# Mutating an antibody Fv against a Mesorhizobium DUF6894 protein

The target was a DUF6894 domain-containing protein from an unclassified Mesorhizobium.

Target sequence: MPKFYFDTQEGDDVLIDREGLELPDLEAVKGEVALALADFARGVLPGARRQLTIKVRDAQSRRVLSTAVIFDVKPSP

Starting Fv, with VH and VL each numbered sequentially: VH: QVQLQQPGAELVKPGASVKLSCKASGYTFTSYLMNWVKQRPGQGLEWIGNIYPDDGDTHYNEKFKNKATLTVDTSSSTAYMQLSSLTSDDSAVYYCANNSNYAGYWGQGTLVTVSA VL: DIVMTQAAPSVPVTPGESVSISCRSSKSREQSTIGRKLYWFLQRPGQSPQLLIYRISNRYSGVPDRFSGSGSGTAFTLRISRVEAEDVGVYYCLQSYYNLSTFGAGTKLELK

Nothing was measured: all structures and effects on binding were a model's predictions.

Step 1. The binder with aspartate in place of VH Asn99 was a stronger predicted hit than the starting design and became the reference. Asn99 had hydrogen-bonded to target Glu19, whereas aspartate set a like charge beside it, which did not explain the gain. Changes nearby may have compensated: VH Tyr52 and Asn101 engaged target Glu19, and VH His59 met target Arg18, although VL Lys37 lost target Asp17 and Leu21.

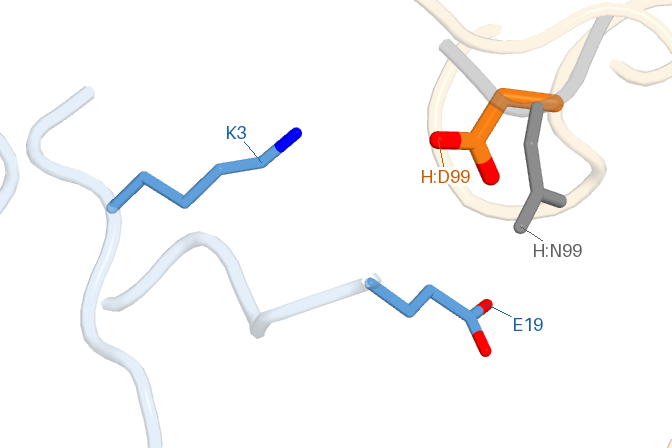
Aspartate (orange) in place of VH Asn99 (gray), with target Lys3 and Glu19 (blue). Dashes in these pictures mark polar contacts in a single prediction; some don't hold up in repeat predictions, and the text doesn't count them.

Step 2. Modelling placed lysine in place of VL Ser101 above the reference, and the mutation was kept. The serine, in CDR-L3, had no lasting partner, while lysine formed a salt bridge with target Glu19. Its positive charge may also have eased the repulsion between that glutamate and VH Asp99. Elsewhere, the VH Ser31 backbone bonded to target Lys3, and VH Asp54 lost a salt bridge with target Arg18.

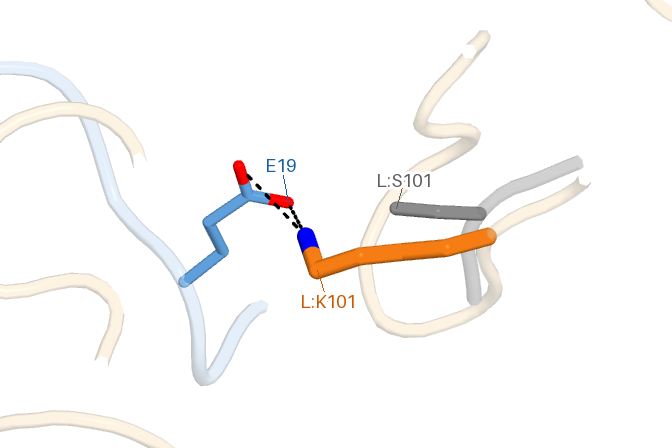
Lysine in place of VL Ser101, with target Glu19.

Step 3. With glutamate in place of VH Asp57 and arginine in place of VL Lys37, predicted binding moved neither up nor down appreciably, and the reference stood. Both mutations preserved charge. Glu57 retained the salt bridge to target Arg18, while Arg37 kept the one to target Glu19, added target Asp17 and gave up a hydrogen bond to the target Gly20 backbone.

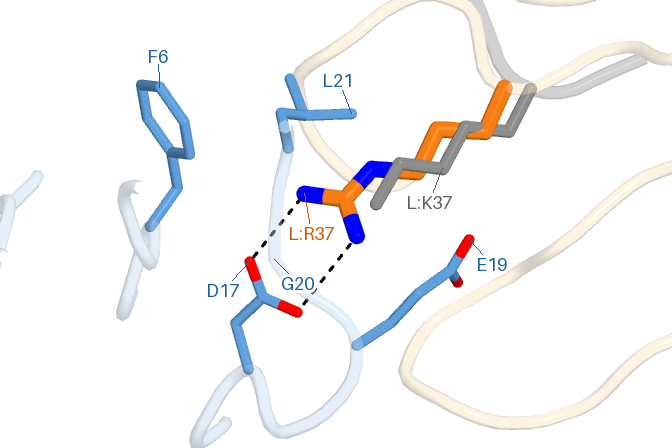
Arginine in place of VL Lys37, with target Asp17, Glu19, Gly20 and Leu21.

Step 4. With arginine in place of VL Lys37 alone, predicted affinity was about the same as that of the reference, which was retained. This CDR-L1 residue again traded the target Gly20 backbone for target Asp17, and the gains and losses apparently balanced. Comparison with step 3 suggested that either acidic side chain served at VH position 57.

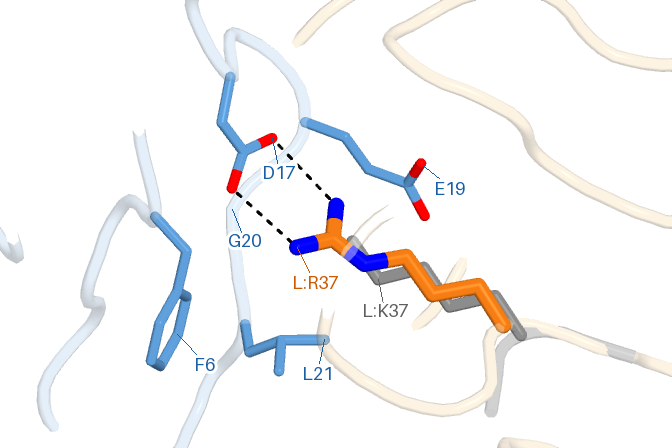
Arginine in place of VL Lys37, beside target Phe6, Asp17, Glu19, Gly20 and Leu21.

Step 5. The binder with aspartate in place of VH Asn101 and glutamine in place of VL Glu30 was a far weaker predicted hit than the reference and was discarded. Neither original residue had held the target steadily, nor did Gln30, and Asp101 only grazed target Glu22. Backbone hydrogen bonds from VH Ser31 and VL Gly35 disappeared. Another acid near the target's glutamates may have been unfavorable, but the direct contacts explained little.

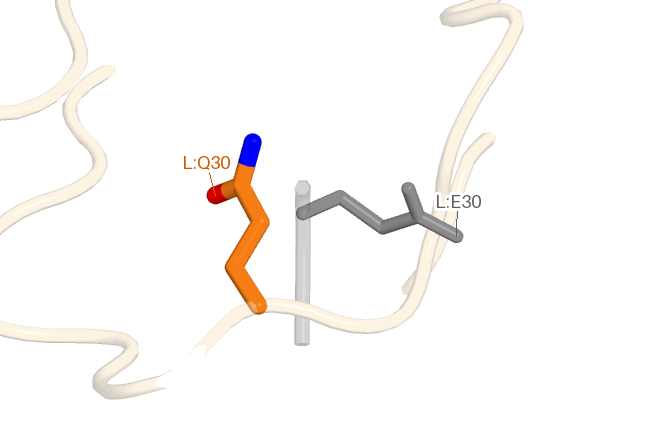
Glutamine in place of VL Glu30, with the earlier binder laid onto the new pose and no target residue near enough to draw.

Step 6. Modelling put tryptophan in place of VH Tyr32, together with isoleucine in place of VL Ser96, far below the reference, and neither was kept. Tyr32 had rested against target Lys3, and Ser96 had hydrogen-bonded to target Glu19. The variant could not be positioned reliably, so its contacts were unknown. Either tryptophan's bulk or the loss of a hydroxyl beside a carboxylate could have been responsible.

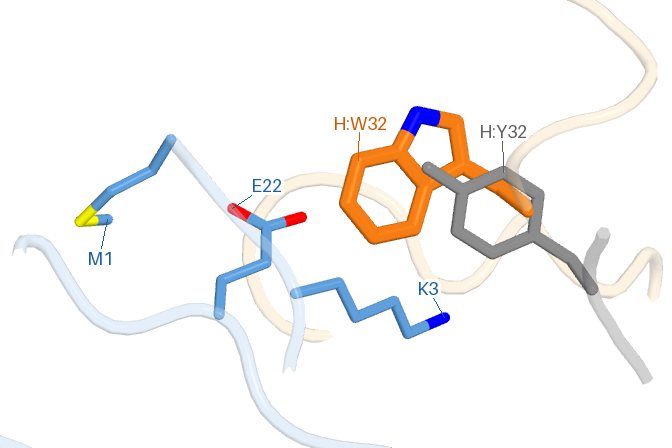
Tryptophan in place of VH Tyr32, with target Met1, Lys3 and Glu22.

Step 7. With serine in place of VH Asp55 and isoleucine in place of VH Asp99, predicted binding moved sharply downward, leaving the reference unchanged. Asp55 had formed a salt bridge with target Arg18, which serine scarcely reached. Isoleucine removed the like charge near target Glu19 but hardly met that residue and offered it no polar partner. The cost could not be assigned to either mutation alone.

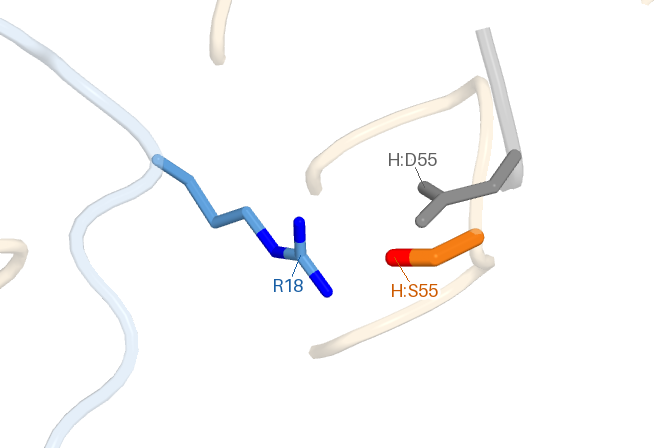
Serine in place of VH Asp55, with target Arg18.

Step 8. With aspartate in place of VH Tyr52, predicted affinity was far lower than that of the reference, and the mutation was dropped. The CDR-H2 tyrosine had lain against target Arg18, and the variant yielded no dependable complex. Although aspartate can pair with arginine, its short side chain probably could not replace the broad surface of an aromatic ring.

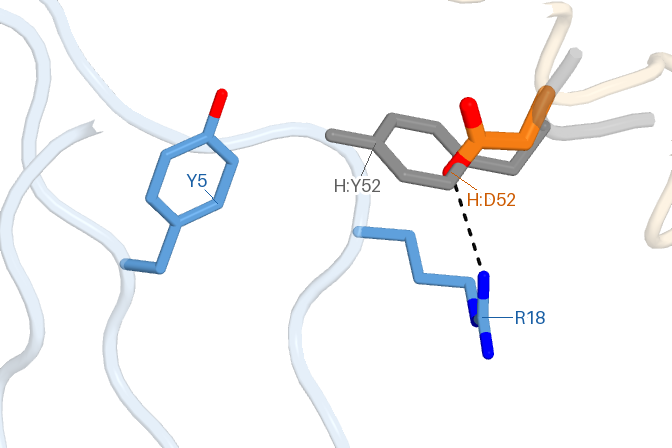
Aspartate in place of VH Tyr52, with target Tyr5 and Arg18.

Step 9. The binder with lysine in place of VL Ile34 was a much weaker predicted hit than the reference and was rejected. Ile34 had fitted against target Phe6, Ala36 and Ile54, a hydrophobic patch spanning strand and helix. No trustworthy binding arrangement emerged with lysine, plausibly because its charge would have had to shed water among nonpolar side chains.

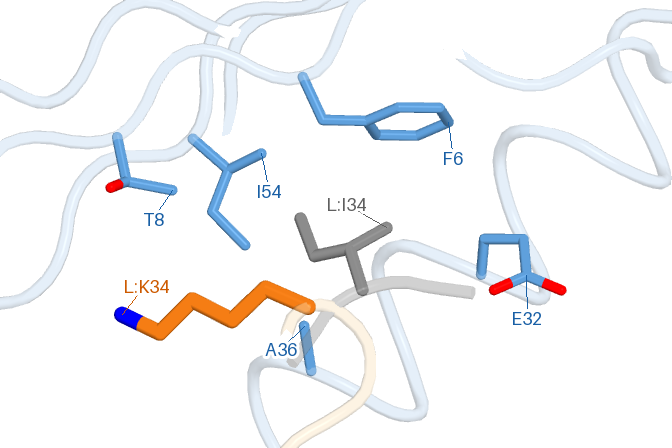
Lysine in place of VL Ile34, with target Phe6, Thr8, Glu32, Ala36 and Ile54.

Step 10. The model ranked tyrosine in place of VH Leu33 far below the reference, so leucine stayed. This CDR-H1 leucine had touched both Arg18 and Glu19 of the target, whereas the variant's placement was uncertain. A larger, more rigid ring may have fitted poorly against a target loop already surrounded by binder side chains.

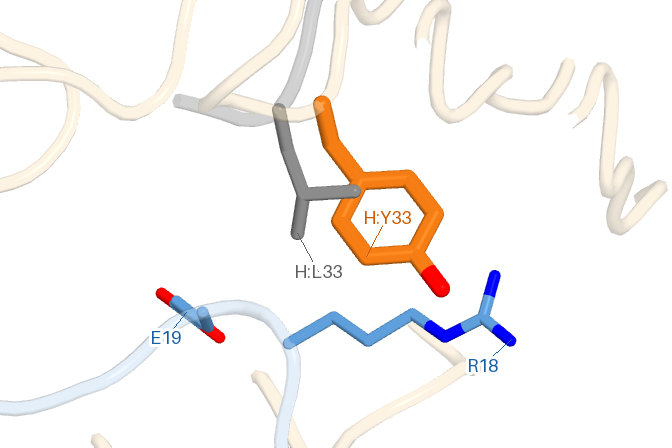
Tyrosine in place of VH Leu33, with target Arg18 and Glu19.

Step 11. With phenylalanine in place of VL Tyr98, predicted binding held roughly steady, and the reference remained. The CDR-L3 tyrosine had leaned on target Thr8 and Leu15. Phenylalanine preserved both contacts and also touched target Asp17, suggesting that the hydroxyl contributed little in this design.

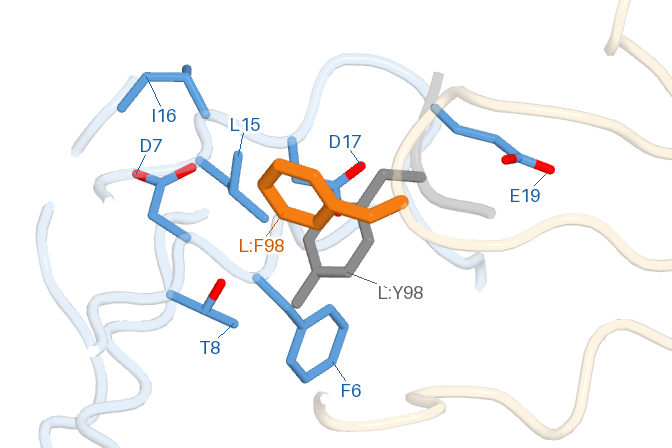
Phenylalanine in place of VL Tyr98, with target residues including Thr8, Leu15 and Asp17.

Step 12. With arginine in place of VL Lys37 and lysine in place of VL Tyr98, predicted affinity was higher than that of the reference, and both were carried forward. Arg37 bridged target Asp17 and Glu19 as before. Lys98 gave up target Thr8, stayed against target Leu15 and reached target Asp13 to form a salt bridge. Since Arg37 alone had been neutral, the gain pointed to Lys98, although it might have depended on the arginine.

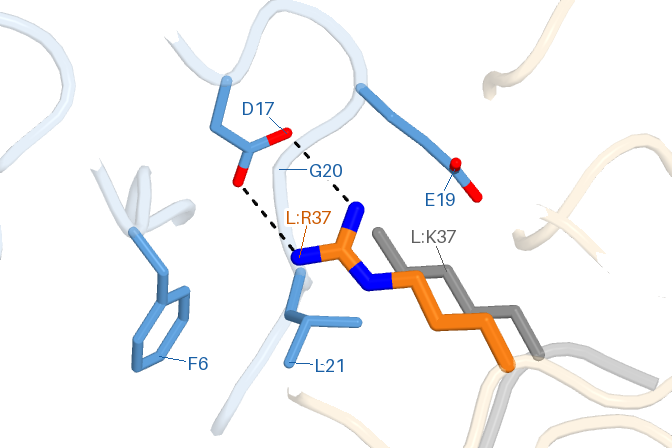
Arginine in place of VL Lys37, with target Asp17, Glu19, Gly20 and Leu21.

Step 13. The binder with arginine in place of VH Asp55 and phenylalanine in place of VL Ser32 was a stronger predicted hit and became the reference. Ser32 had touched only target Phe40, whereas the ring spread across target Asp39, Phe40 and Leu52, and the VL Thr33 backbone bonded to that aspartate. Arg55 exchanged a salt bridge with target Arg18 for contact between like charges. Added nonpolar burial was a plausible source of the gain, but neither mutation was tested separately.

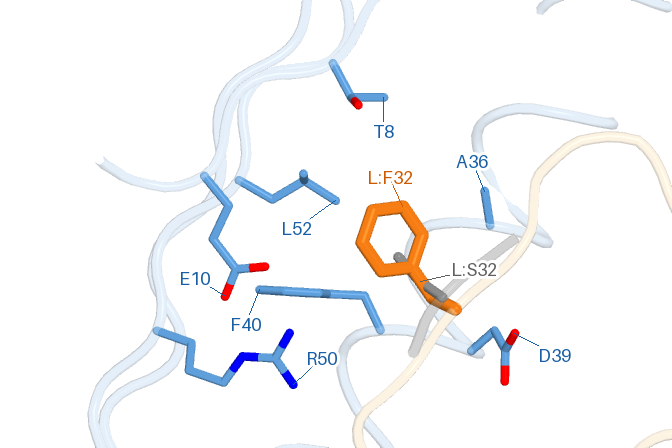
Phenylalanine in place of VL Ser32, with target residues including Asp39, Phe40 and Leu52.

Step 14. Modelling put asparagine in place of VL Phe32 far below the reference, so phenylalanine was retained. The smaller, polar side chain lost target Asp39 and Phe40 and merely brushed target Leu52. The salt bridge between VL Lys27 and target Asp39 also vanished. This single mutation supported the inference that the ring helped anchor CDR-L1.

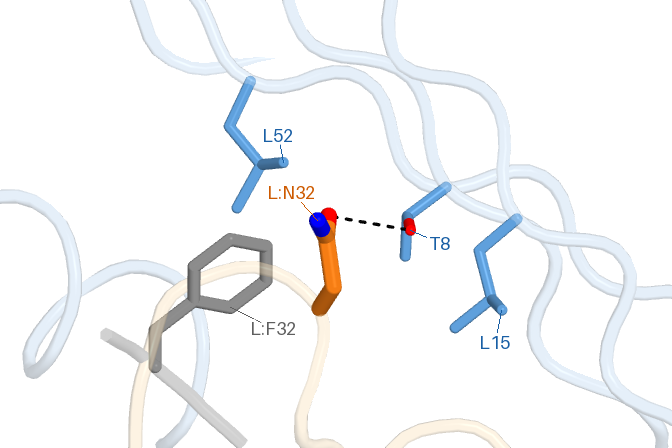
Asparagine in place of VL Phe32, with target Thr8, Leu15 and Leu52 and the earlier binder laid onto the new pose.

Step 15. With leucine in place of both VL Glu30 and VL Arg36, predicted binding fell steeply from the reference, and the pair was discarded. Glu30 had touched target Leu45 and made a backbone hydrogen bond to target Arg50. Arg36 had paired with target Glu32 and lain against target Leu35. Neither leucine kept a stable contact, and VH Ser31 and Tyr32 lost target Lys3. The missing salt bridge probably mattered, though its share was not isolated.

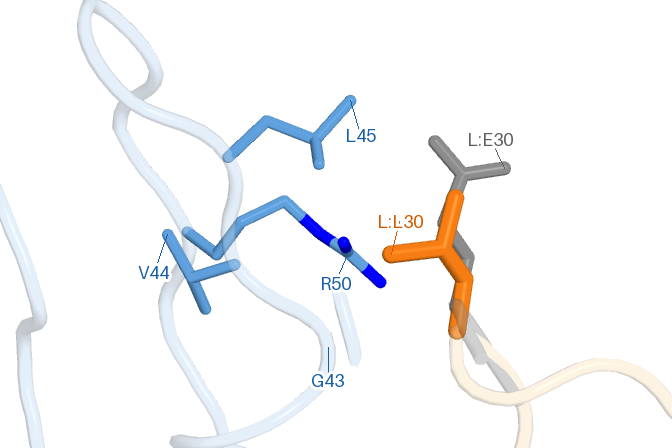
Leucine in place of VL Glu30, with target Gly43, Val44, Leu45 and Arg50.

Step 16. With tyrosine in place of VH Leu33, now on the updated reference, predicted affinity was far lower, and the mutation was not adopted. Tyrosine kept leucine's contact with target Arg18 but lost target Glu19. VH Tyr52 also parted from target Arg18, and VH Ser31 and Tyr32 from target Lys3, consistent with a bulky ring displacing its neighbors.

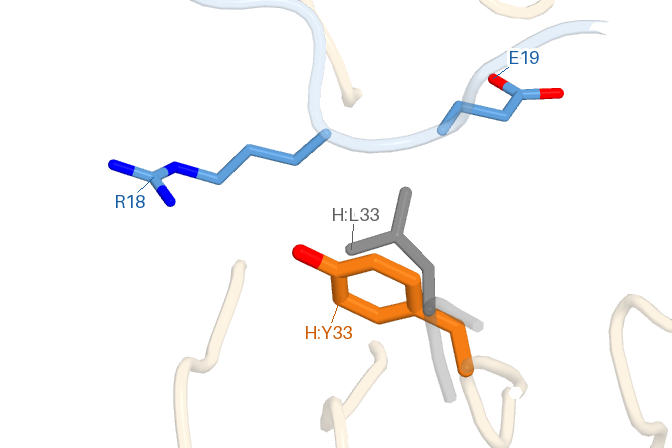
Tyrosine in place of VH Leu33, beside target Arg18 and Glu19.

The best design overall came from step 13 and was predicted to bind far better than the start. It carried Arg55 and Asp99 in VH, and Phe32, Arg37, Lys98 and Lys101 in VL.

Final sequence: VH: QVQLQQPGAELVKPGASVKLSCKASGYTFTSYLMNWVKQRPGQGLEWIGNIYPDRGDTHYNEKFKNKATLTVDTSSSTAYMQLSSLTSDDSAVYYCANDSNYAGYWGQGTLVTVSA VL: DIVMTQAAPSVPVTPGESVSISCRSSKSREQFTIGRRLYWFLQRPGQSPQLLIYRISNRYSGVPDRFSGSGSGTAFTLRISRVEAEDVGVYYCLQSYKNLKTFGAGTKLELK

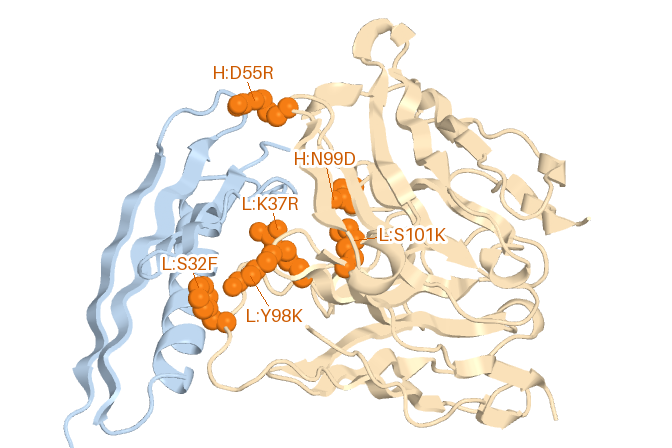
The final complex, with the target pale blue, the binder pale orange and side chains that differ from the start as orange spheres.

Against this target, the predictions favored positive VL side chains facing acidic residues: Lys101 at target Glu19, lysine or arginine at position 37 beside it, Lys98 at target Asp13, and Arg36 and Arg55 at target Glu32. They also favored hydrophobic anchors in CDR-L1, with VL Phe32 against target Phe40 and Leu52, and VL Ile34 against target Phe6, Ala36 and Ile54. Around target Arg18 and Glu19, the preferred design kept a medium-sized leucine at VH 33, an aromatic ring at VH 52, an acid at VH 57 and hydrogen bonds from VL Ser96 and Asn99.

The predictions disfavored polar or charged replacements for the hydrophobic anchors, tyrosine at VH 33 and aspartate at VH 52. Paired mutations suggested, less firmly, avoiding nonpolar residues at VL 36, VL 96 and VH 99, all near target glutamates. Charge alone was an incomplete guide, since the favored design held both VH Asp99 and VH Arg55 beside like charges.